Substitutions in a minibinder against a bacterial DUF4258 protein

The target was a bacterial DUF4258 domain-containing protein.

Target sequence: MRVLSEVVITNPRGWAVDTYVIIFLLELKKAVASKQFAVIPREKNNAFLARCGMTPAEREELVAGLTSHDYMSGPEYDRDYPKEQDIWKFKKRFGRREIYIKLKLVTKGNGYYAKCLSFHD

Starting binder: SDAARDRERRRIRRRLRISIRIAARLQEFLEDGAEDGSGMSDEDIEEIIRLLAGHRRVIARLLRELA

Backbone model:
Amino acid sequence: MRVLSEVVITNPRGWAVDTYVIIFLLELKKAVASKQFAVIPREKNNAFLARCGMTPAEREELVAGLTSHDYMSGPEYDRDYPKEQDIWKFKKRFGRREIYIKLKLVTKGNGYYAKCLSFHD
Amino acid sequence: SDAARDRERRRIRRRLRISIRIAARLQEFLEDGAEDGSGMSDEDIEEIIRLLAGHRRVIARLLRELA
């Protein structure tokens, strides 16, 4: 089901944003549980893990554990890949750091593949 | 005007379709959450129930506006 693809067109007042964030996070959890998740291997993402001593498994758990309280913004148009799905941004405190997380849910069959574009302070 | 009424009714119908899809998806998550290994917490379930109730109220209101 493609509920998220309609958010941009009909993004009404606050309650609808809350609903779409919750649905996004539920779809994200499902994708992660189904091994349909990857972090893009950008230098900044890799360097952050090394700096804070976080394993890829711990990063994955943190992403799957995001809540609506971590929501920062989105859906937002991806200017670099205009034909891909929109970007959703989250911010999660980790010790004394704040981690900026950019996520995308790409349609794959009857579900989603989750891409993490950014995971760093 | 007739054009304005037509635009308003089309807007309502589109919002209704979207709300029905949202409610259906939320209901699917609740049904999946009854199975072991769903990944959903009790907090997730409570949130879905609250959102579903809200969207069902919106659906009822929009249906009345089209009546």

All structures and effects described here were predicted by computation, and none was checked by experiment.

Round 1. S41T+G54K was predicted to be strongly advantageous, and became the template. Glycine 54, in the binder's second helix, had made no steady contact, whereas lysine reached the target's D18 and formed a salt bridge. T41, in the binder's loop, only grazed target K29. The binder also gained packing from R15 to target W15 and from I22 to target T19. The new charge pair was the likelier contributor, though the substitutions were not tried separately.

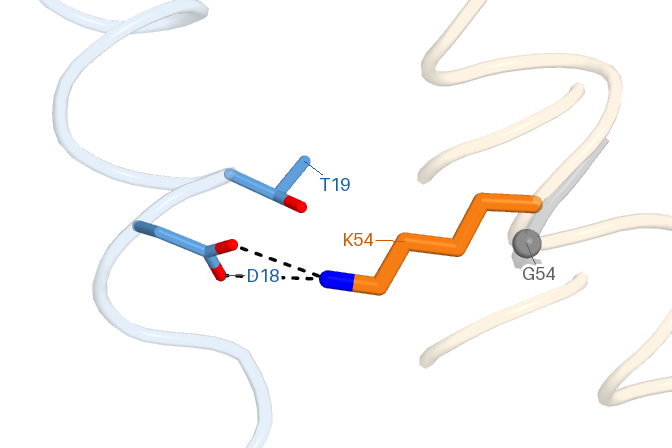
G54K near target D18 and T19, with the old side chain in gray, the new one in orange and target residues in blue. In every panel, a dashed line is a polar contact in that particular model; the discussion ignores those that don't recur across predictions.

Round 2. E47K+K54M was predicted to be damaging, so the template stayed. Both positions were in the binder's second helix. Uncharged M54 gave up the bridge to target D18 and merely brushed W15 and T19, while K47 barely reached the target I22 that glutamate had packed against. Binder L26 also lost target I23. This fitted a useful positive charge at 54, but the charge reversal at 47 could have shared the blame.

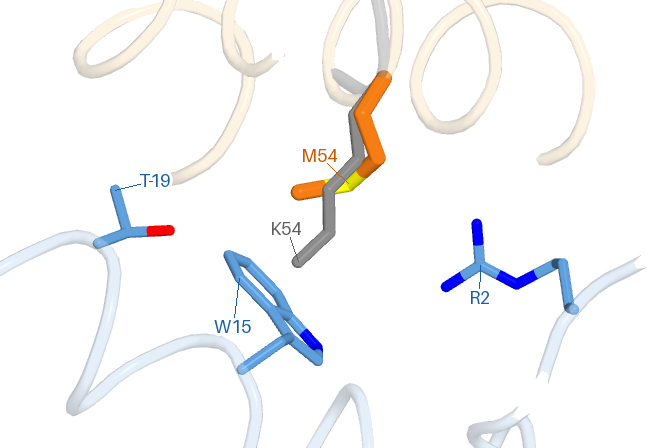
K54M near target R2, W15 and T19, with the old binder laid onto the new pose.

Round 3. The prediction for F29L+M40F was advantageous, and both substitutions were carried forward. In the binder's first helix, F29 had rested on target L26 and E27; leucine instead met I23 and L26, a wholly hydrophobic pairing. In the loop, M40 had hardly touched target L26, but phenylalanine packed against L26, K29 and K30, plausibly using the nonpolar stems of those lysines. Binder D32 and D44 gained packing on target K30 and K29, respectively.

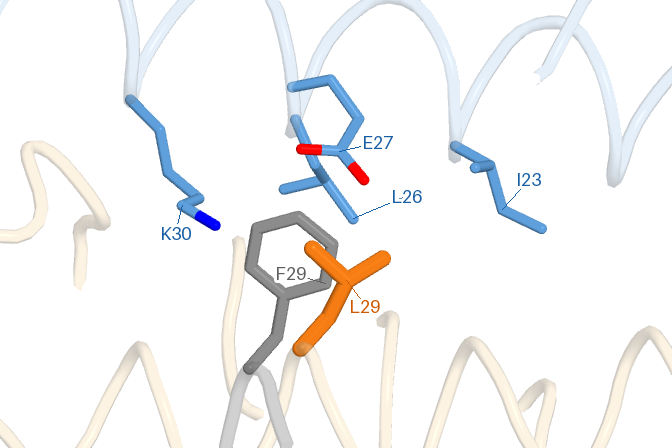
F29L with target I23, L26, E27 and K30.

Round 4. I22P+G39S+F40A+K54S was predicted to be severely damaging and was dropped. P22 kept target Y20 but lost T19, and proline also tends to disrupt a helix. A40 lost the ring's contacts with target L26, K29 and K30, and S54 gave up what was only a light touch on W15 and T19 in this template's model. New packing from loop residue S39 onto target K29 evidently did not compensate.

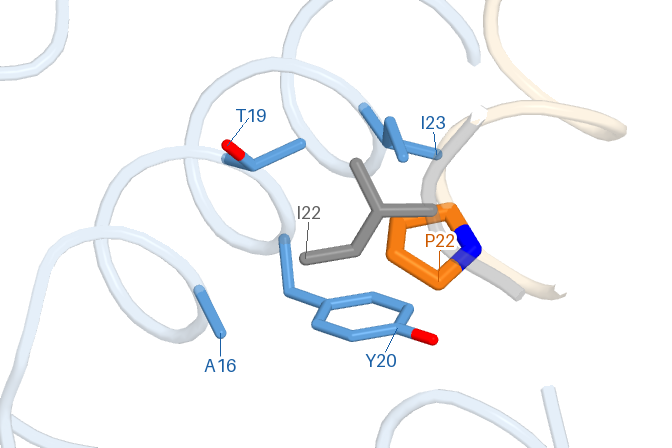
I22P with target A16, T19, Y20 and I23.

Round 5. D32Q+F40M came out as damaging in the prediction, leaving the template unchanged. D32, in the binder's first helix, had packed on target K30 and formed a salt bridge with it; neutral glutamine offered just a hydrogen bond. Methionine at 40 retained K30 but lost target L26 and K29. Either the missing charge or the missing ring could have explained the decline.

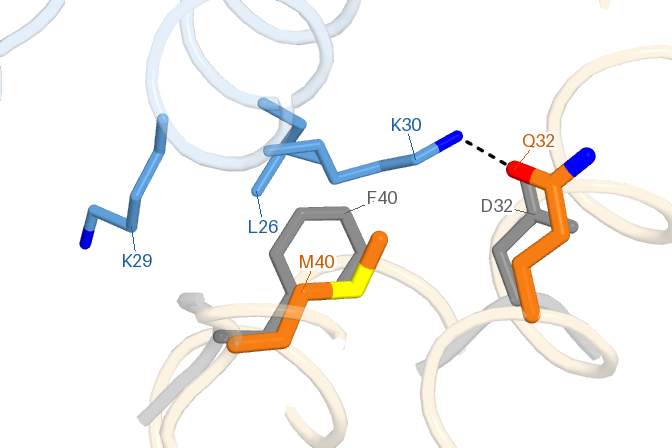
F40M and D32Q with target L26, K29 and K30.

Round 6. R14K+R21W+L29M+E47A was predicted to be damaging and was not kept. K14 left a positive charge near target R13, just as arginine had. W21 found target L4, where R21 had no steady partner in this template, and M29 added target E27 to leucine's I23 and L26. However, A47 lost target I22, and binder D32 stopped packing on K30. Those losses may have outweighed the added contacts.

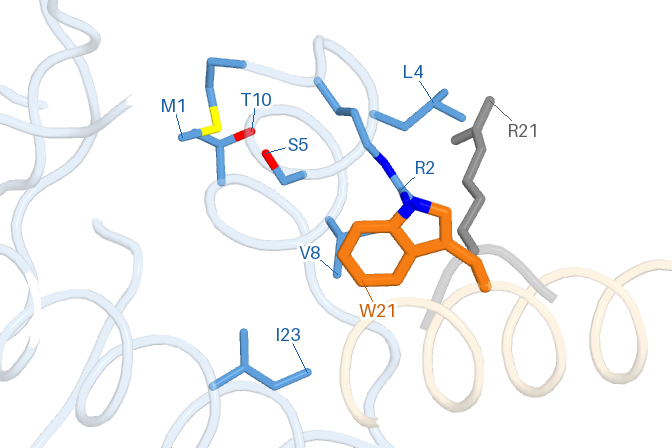
R21W with nearby target residues, including M1, R2, L4 and I23.

Round 7. A4P+R15Q+I22L+R25K, all in the binder's first helix, was predicted to be advantageous and became the template. K25 kept arginine's salt bridge to target E27, added packing on I23 and E27, and no longer put a positive charge close to target K30. L22 preserved the contacts with target T19 and Y20, Q15 loosened its contact with W15, and position 4 stayed off the interface. Binder K54 gained a hydrogen bond to the backbone of target W15. The better fit at 25 was a plausible cause, although it was not isolated.

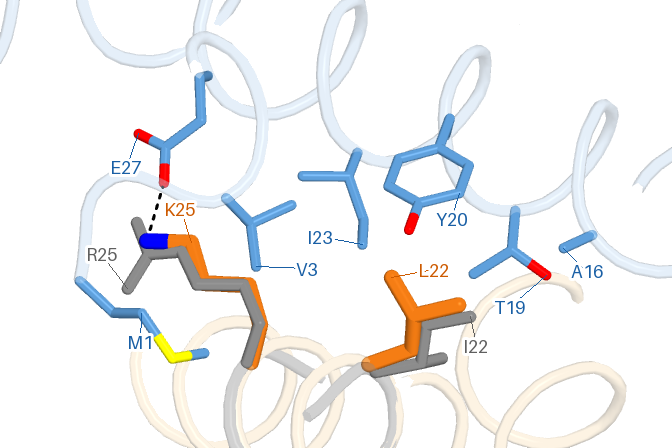
R25K and I22L with target residues including T19, Y20, I23 and E27.

Round 8. With I18M+L22V+L29F+L51F, the predicted effect was severely damaging, and the template was retained. No reliable binding pose emerged, so new contacts could not be read. In the template, binder I18 had packed on target W15, L22 on T19 and Y20, L29 on I23 and L26, and L51 on T19 and I22. All stayed hydrophobic, which suggested that size and shape mattered as well.

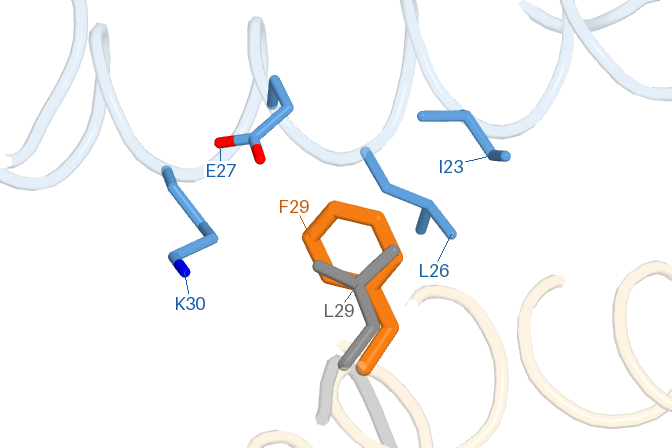
L29F with target I23, L26, E27 and K30.

Round 9. L26E+D44E was predicted to be highly damaging and was discarded. Binder L26, in the first helix, had packed on target T19 and I23, which glutamate scarcely touched. E44, in the second helix, kept aspartate's bridge to target K29 and its packing on L26, but not its packing on K29. The pose shifted, and binder R21 and K54 lost their bridges to target E6 and D18. A carboxylate facing a largely nonpolar surface was the likelier problem.

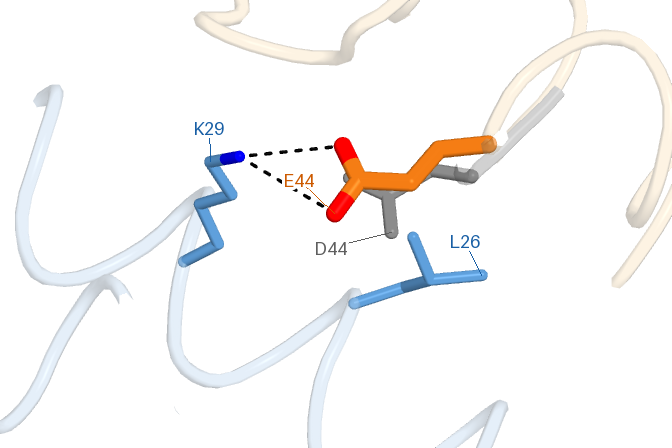
D44E with target L26 and K29.

Round 10. L26H+T41S was also predicted to be severely damaging, and was rejected. The model could not place this binder with confidence. T41S only restored the starting residue at a loop position that had grazed target K29. Suspicion therefore fell mainly on histidine, a polar ring replacing the leucine that had fitted against target T19 and I23.

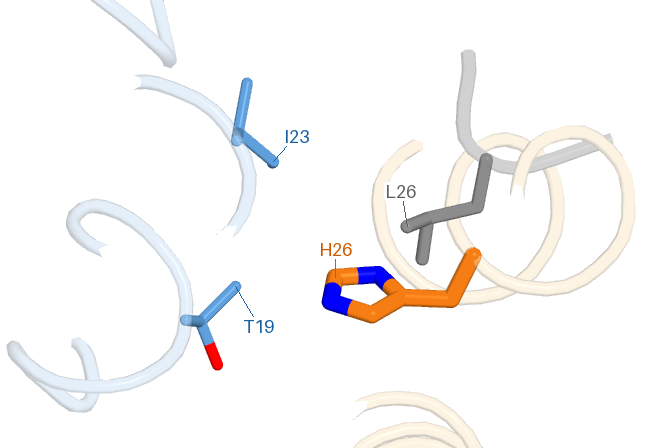
L26H with target T19 and I23.

Round 11. The pair S38D+D44I was predicted to be strongly damaging, so the template stood. Binder D44 had packed on target L26 and K29 and paired with the lysine's charge; isoleucine formed no bridge and barely met either. In the loop, D38 lost serine's faint contacts with target K29, K30 and A33. Binder F40 also came off both lysines, suggesting that this whole end of the interface had loosened.

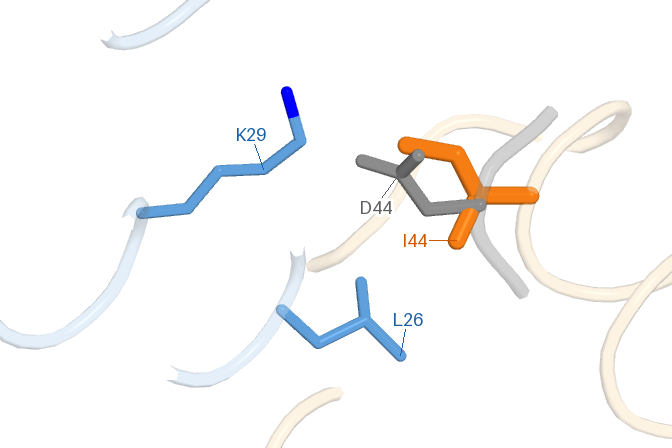
D44I with target L26 and K29.

Round 12. Q15G+L29I+F40K+E47P was predicted to be heavily damaging and was set aside. K40 lost all of phenylalanine's packing, perhaps partly through repulsion from target K29 and K30. I29 held target L26 but lost I23. G15 still grazed target W15 and P47 still packed on I22, but both residue types tend to destabilize helices. The pose moved, and binder L26 lost target I23 too.

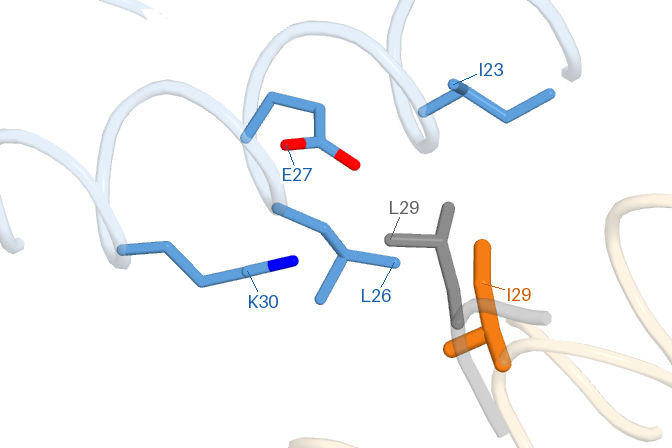
L29I with target I23, L26, E27 and K30.

Round 13. For Q15L+L22Y+K25V+D32G, the prediction was severely damaging, and nothing was carried forward. Y22 spread beyond leucine's target T19 and Y20 to V7, W15, A16 and I23. Meanwhile V25 packed on target V3 and I23 but lost the E27 bridge, G32 lost the K30 bridge, and L15 made no steady contact. Broader packing apparently could not replace the charge pairs, though the tyrosine may itself have fitted poorly.

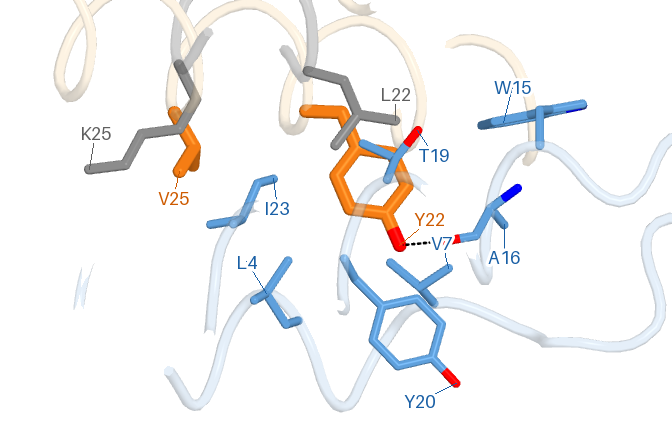
L22Y and K25V with target residues including V7, W15, T19, Y20 and I23.

Round 14. K25R+D32Q+I48R+L51A was predicted to be severely damaging and was dropped. There was no trustworthy pose to inspect. In the second helix, I48R put a charge where the binder had packed on target L26, and L51A shortened the side chain that had covered target T19 and I22. These seemed the likeliest causes, although D32Q also removed the charge facing target K30, and K25R restored the bulkier partner for E27.

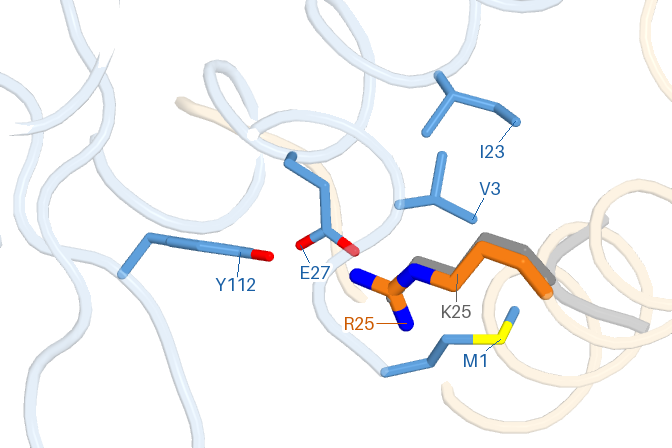
K25R near target I23 and E27, with the variant laid onto the earlier design's pose.

Round 15. E8R+I18V+D32E+E35Q was predicted to be tolerated, with about the same result as the template, which stayed in place. Binder positions 8 and 35 had no steady target contact before or after. V18 still packed on target W15, and E32 kept the salt bridge to K30, though not aspartate's packing. Preserving the chemistry at both contacting positions probably explained the neutral outcome.

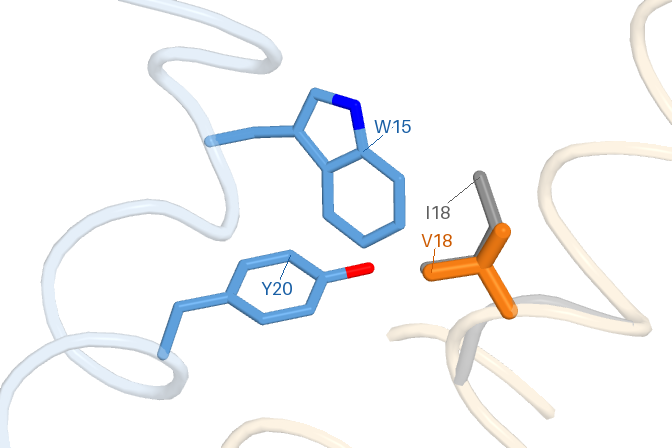
I18V with target W15 and Y20.

Round 16. S19D+L22F+I48M+L51Q was predicted to be very damaging and was not adopted. No confident placement was found. Binder S19 had only brushed target W15, but L22 had packed on T19 and Y20, I48 on L26, and L51 on T19 and I22. A bulky ring at 22 or a polar amide at 51 could have spoiled that packing, but the causes could not be separated.

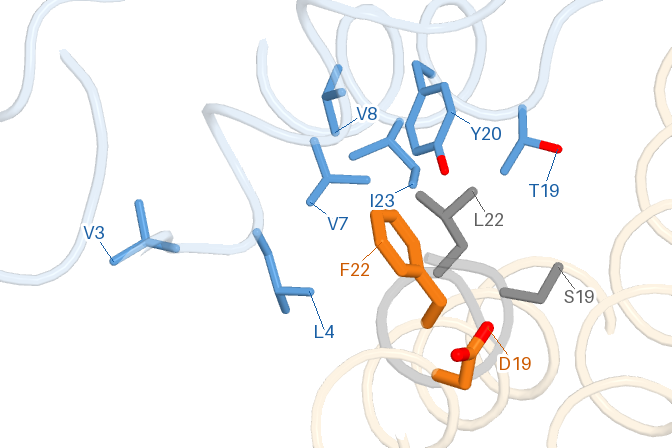
L22F and S19D with target residues including V7, T19, Y20 and I23.

Round 17. The predicted effect of R21L+L29V was damaging, so the template held. L21 exchanged arginine's salt bridge with target E6 for glancing contacts with V3 and V7. The shorter V29 kept target L26 but no longer reached I23, as with isoleucine earlier. Binder D32 also came close to the like charge of target E27. Each of these changes could have contributed.

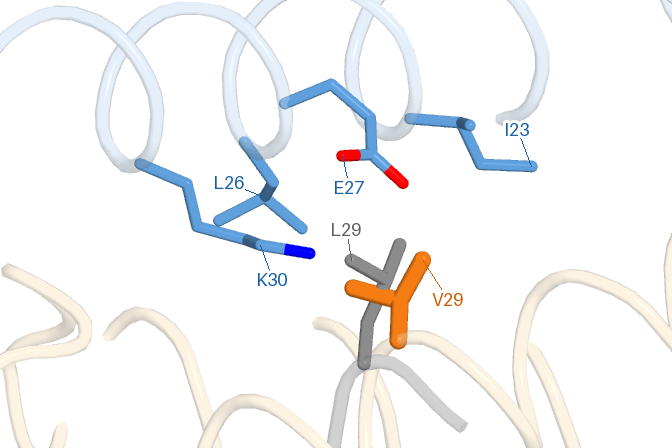
L29V with target I23, L26, E27 and K30.

Round 18. L29F+F40Y+E47P+H55L was predicted to be severely damaging and was rejected. It gave no dependable pose. Binder H55, in the second helix, had packed on target W15 and T19 and hydrogen-bonded to T19, a bond that leucine's side chain could not make. Proline at 47 threatened the same helix, while positions 29 and 40 both grew beside target L26. No single cause could be assigned.

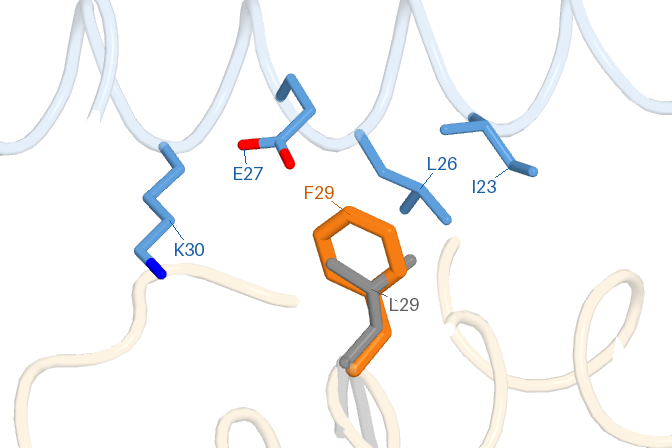
L29F with target I23, L26, E27 and K30.

Round 19. L22Q+L29F was predicted to be strongly damaging and was discarded. Q22 still packed on target T19 and Y20, and F29 added E27 and K30 to leucine's I23 and L26. Yet binder L26 lost target I23, and K54 lost its bridge to D18. The ring may have displaced neighboring contacts, or the amide may have been unfavorable where leucine had sat.

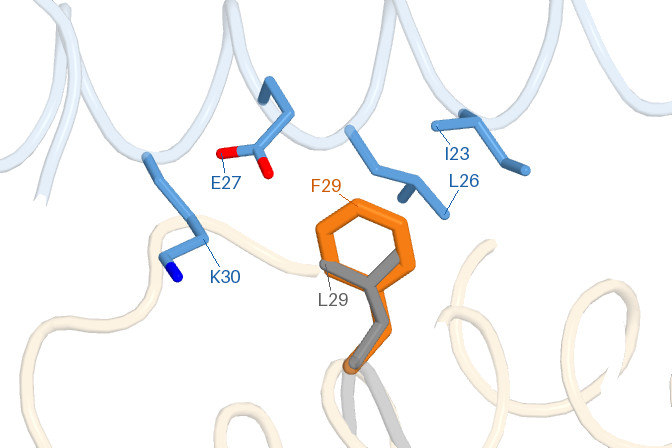
L29F with target I23, L26, E27 and K30.

The best design was the round 7 template, carrying A4P+R15Q+I22L+R25K+F29L+M40F+S41T+G54K. It was predicted to be far better than the start, with a confidently modelled interface.

Final binder: SDAPRDRERRRIRRQLRISIRLAAKLQELLEDGAEDGSGFTDEDIEEIIRLLAKHRRVIARLLRELA

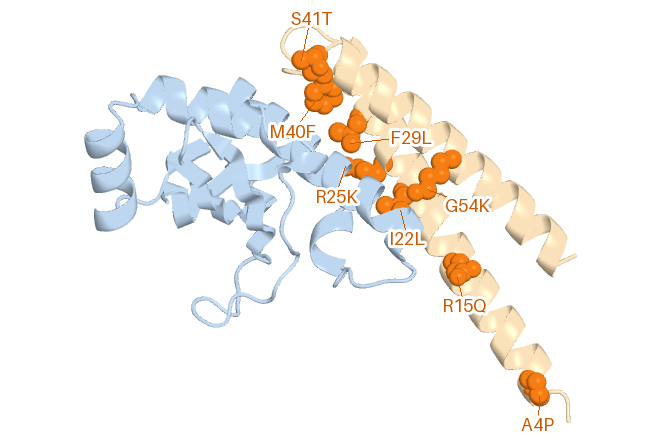
The whole final complex, with the target in pale blue, the binder in pale orange and side chains that differ from the start as orange spheres.

Because substitutions always came in groups, preferences at single positions remained inferences. The predictions favored a mostly aliphatic center: binder L22, L26, L29, I48 and L51 covering target T19, Y20, I22, I23 and L26. They also favored phenylalanine at binder position 40, against target L26, K29 and K30, and isoleucine or valine at 18, against W15. The best design kept H55, packing on target W15 and hydrogen-bonding to T19, and E47, packing on target I22.

Around that center, the predictions favored complementary charges: binder R21, K25 and K54 opposite target E6, E27 and D18, with aspartate or glutamate at 32 facing target K30 and aspartate at 44 facing K29. They disfavored variants that removed these charge pairs, put polar or charged residues in the center, placed aromatic rings at binder positions 22 or 29, or introduced proline into the contacting stretches of helix. Extra contacts were no guarantee of a better prediction when established ones were lost.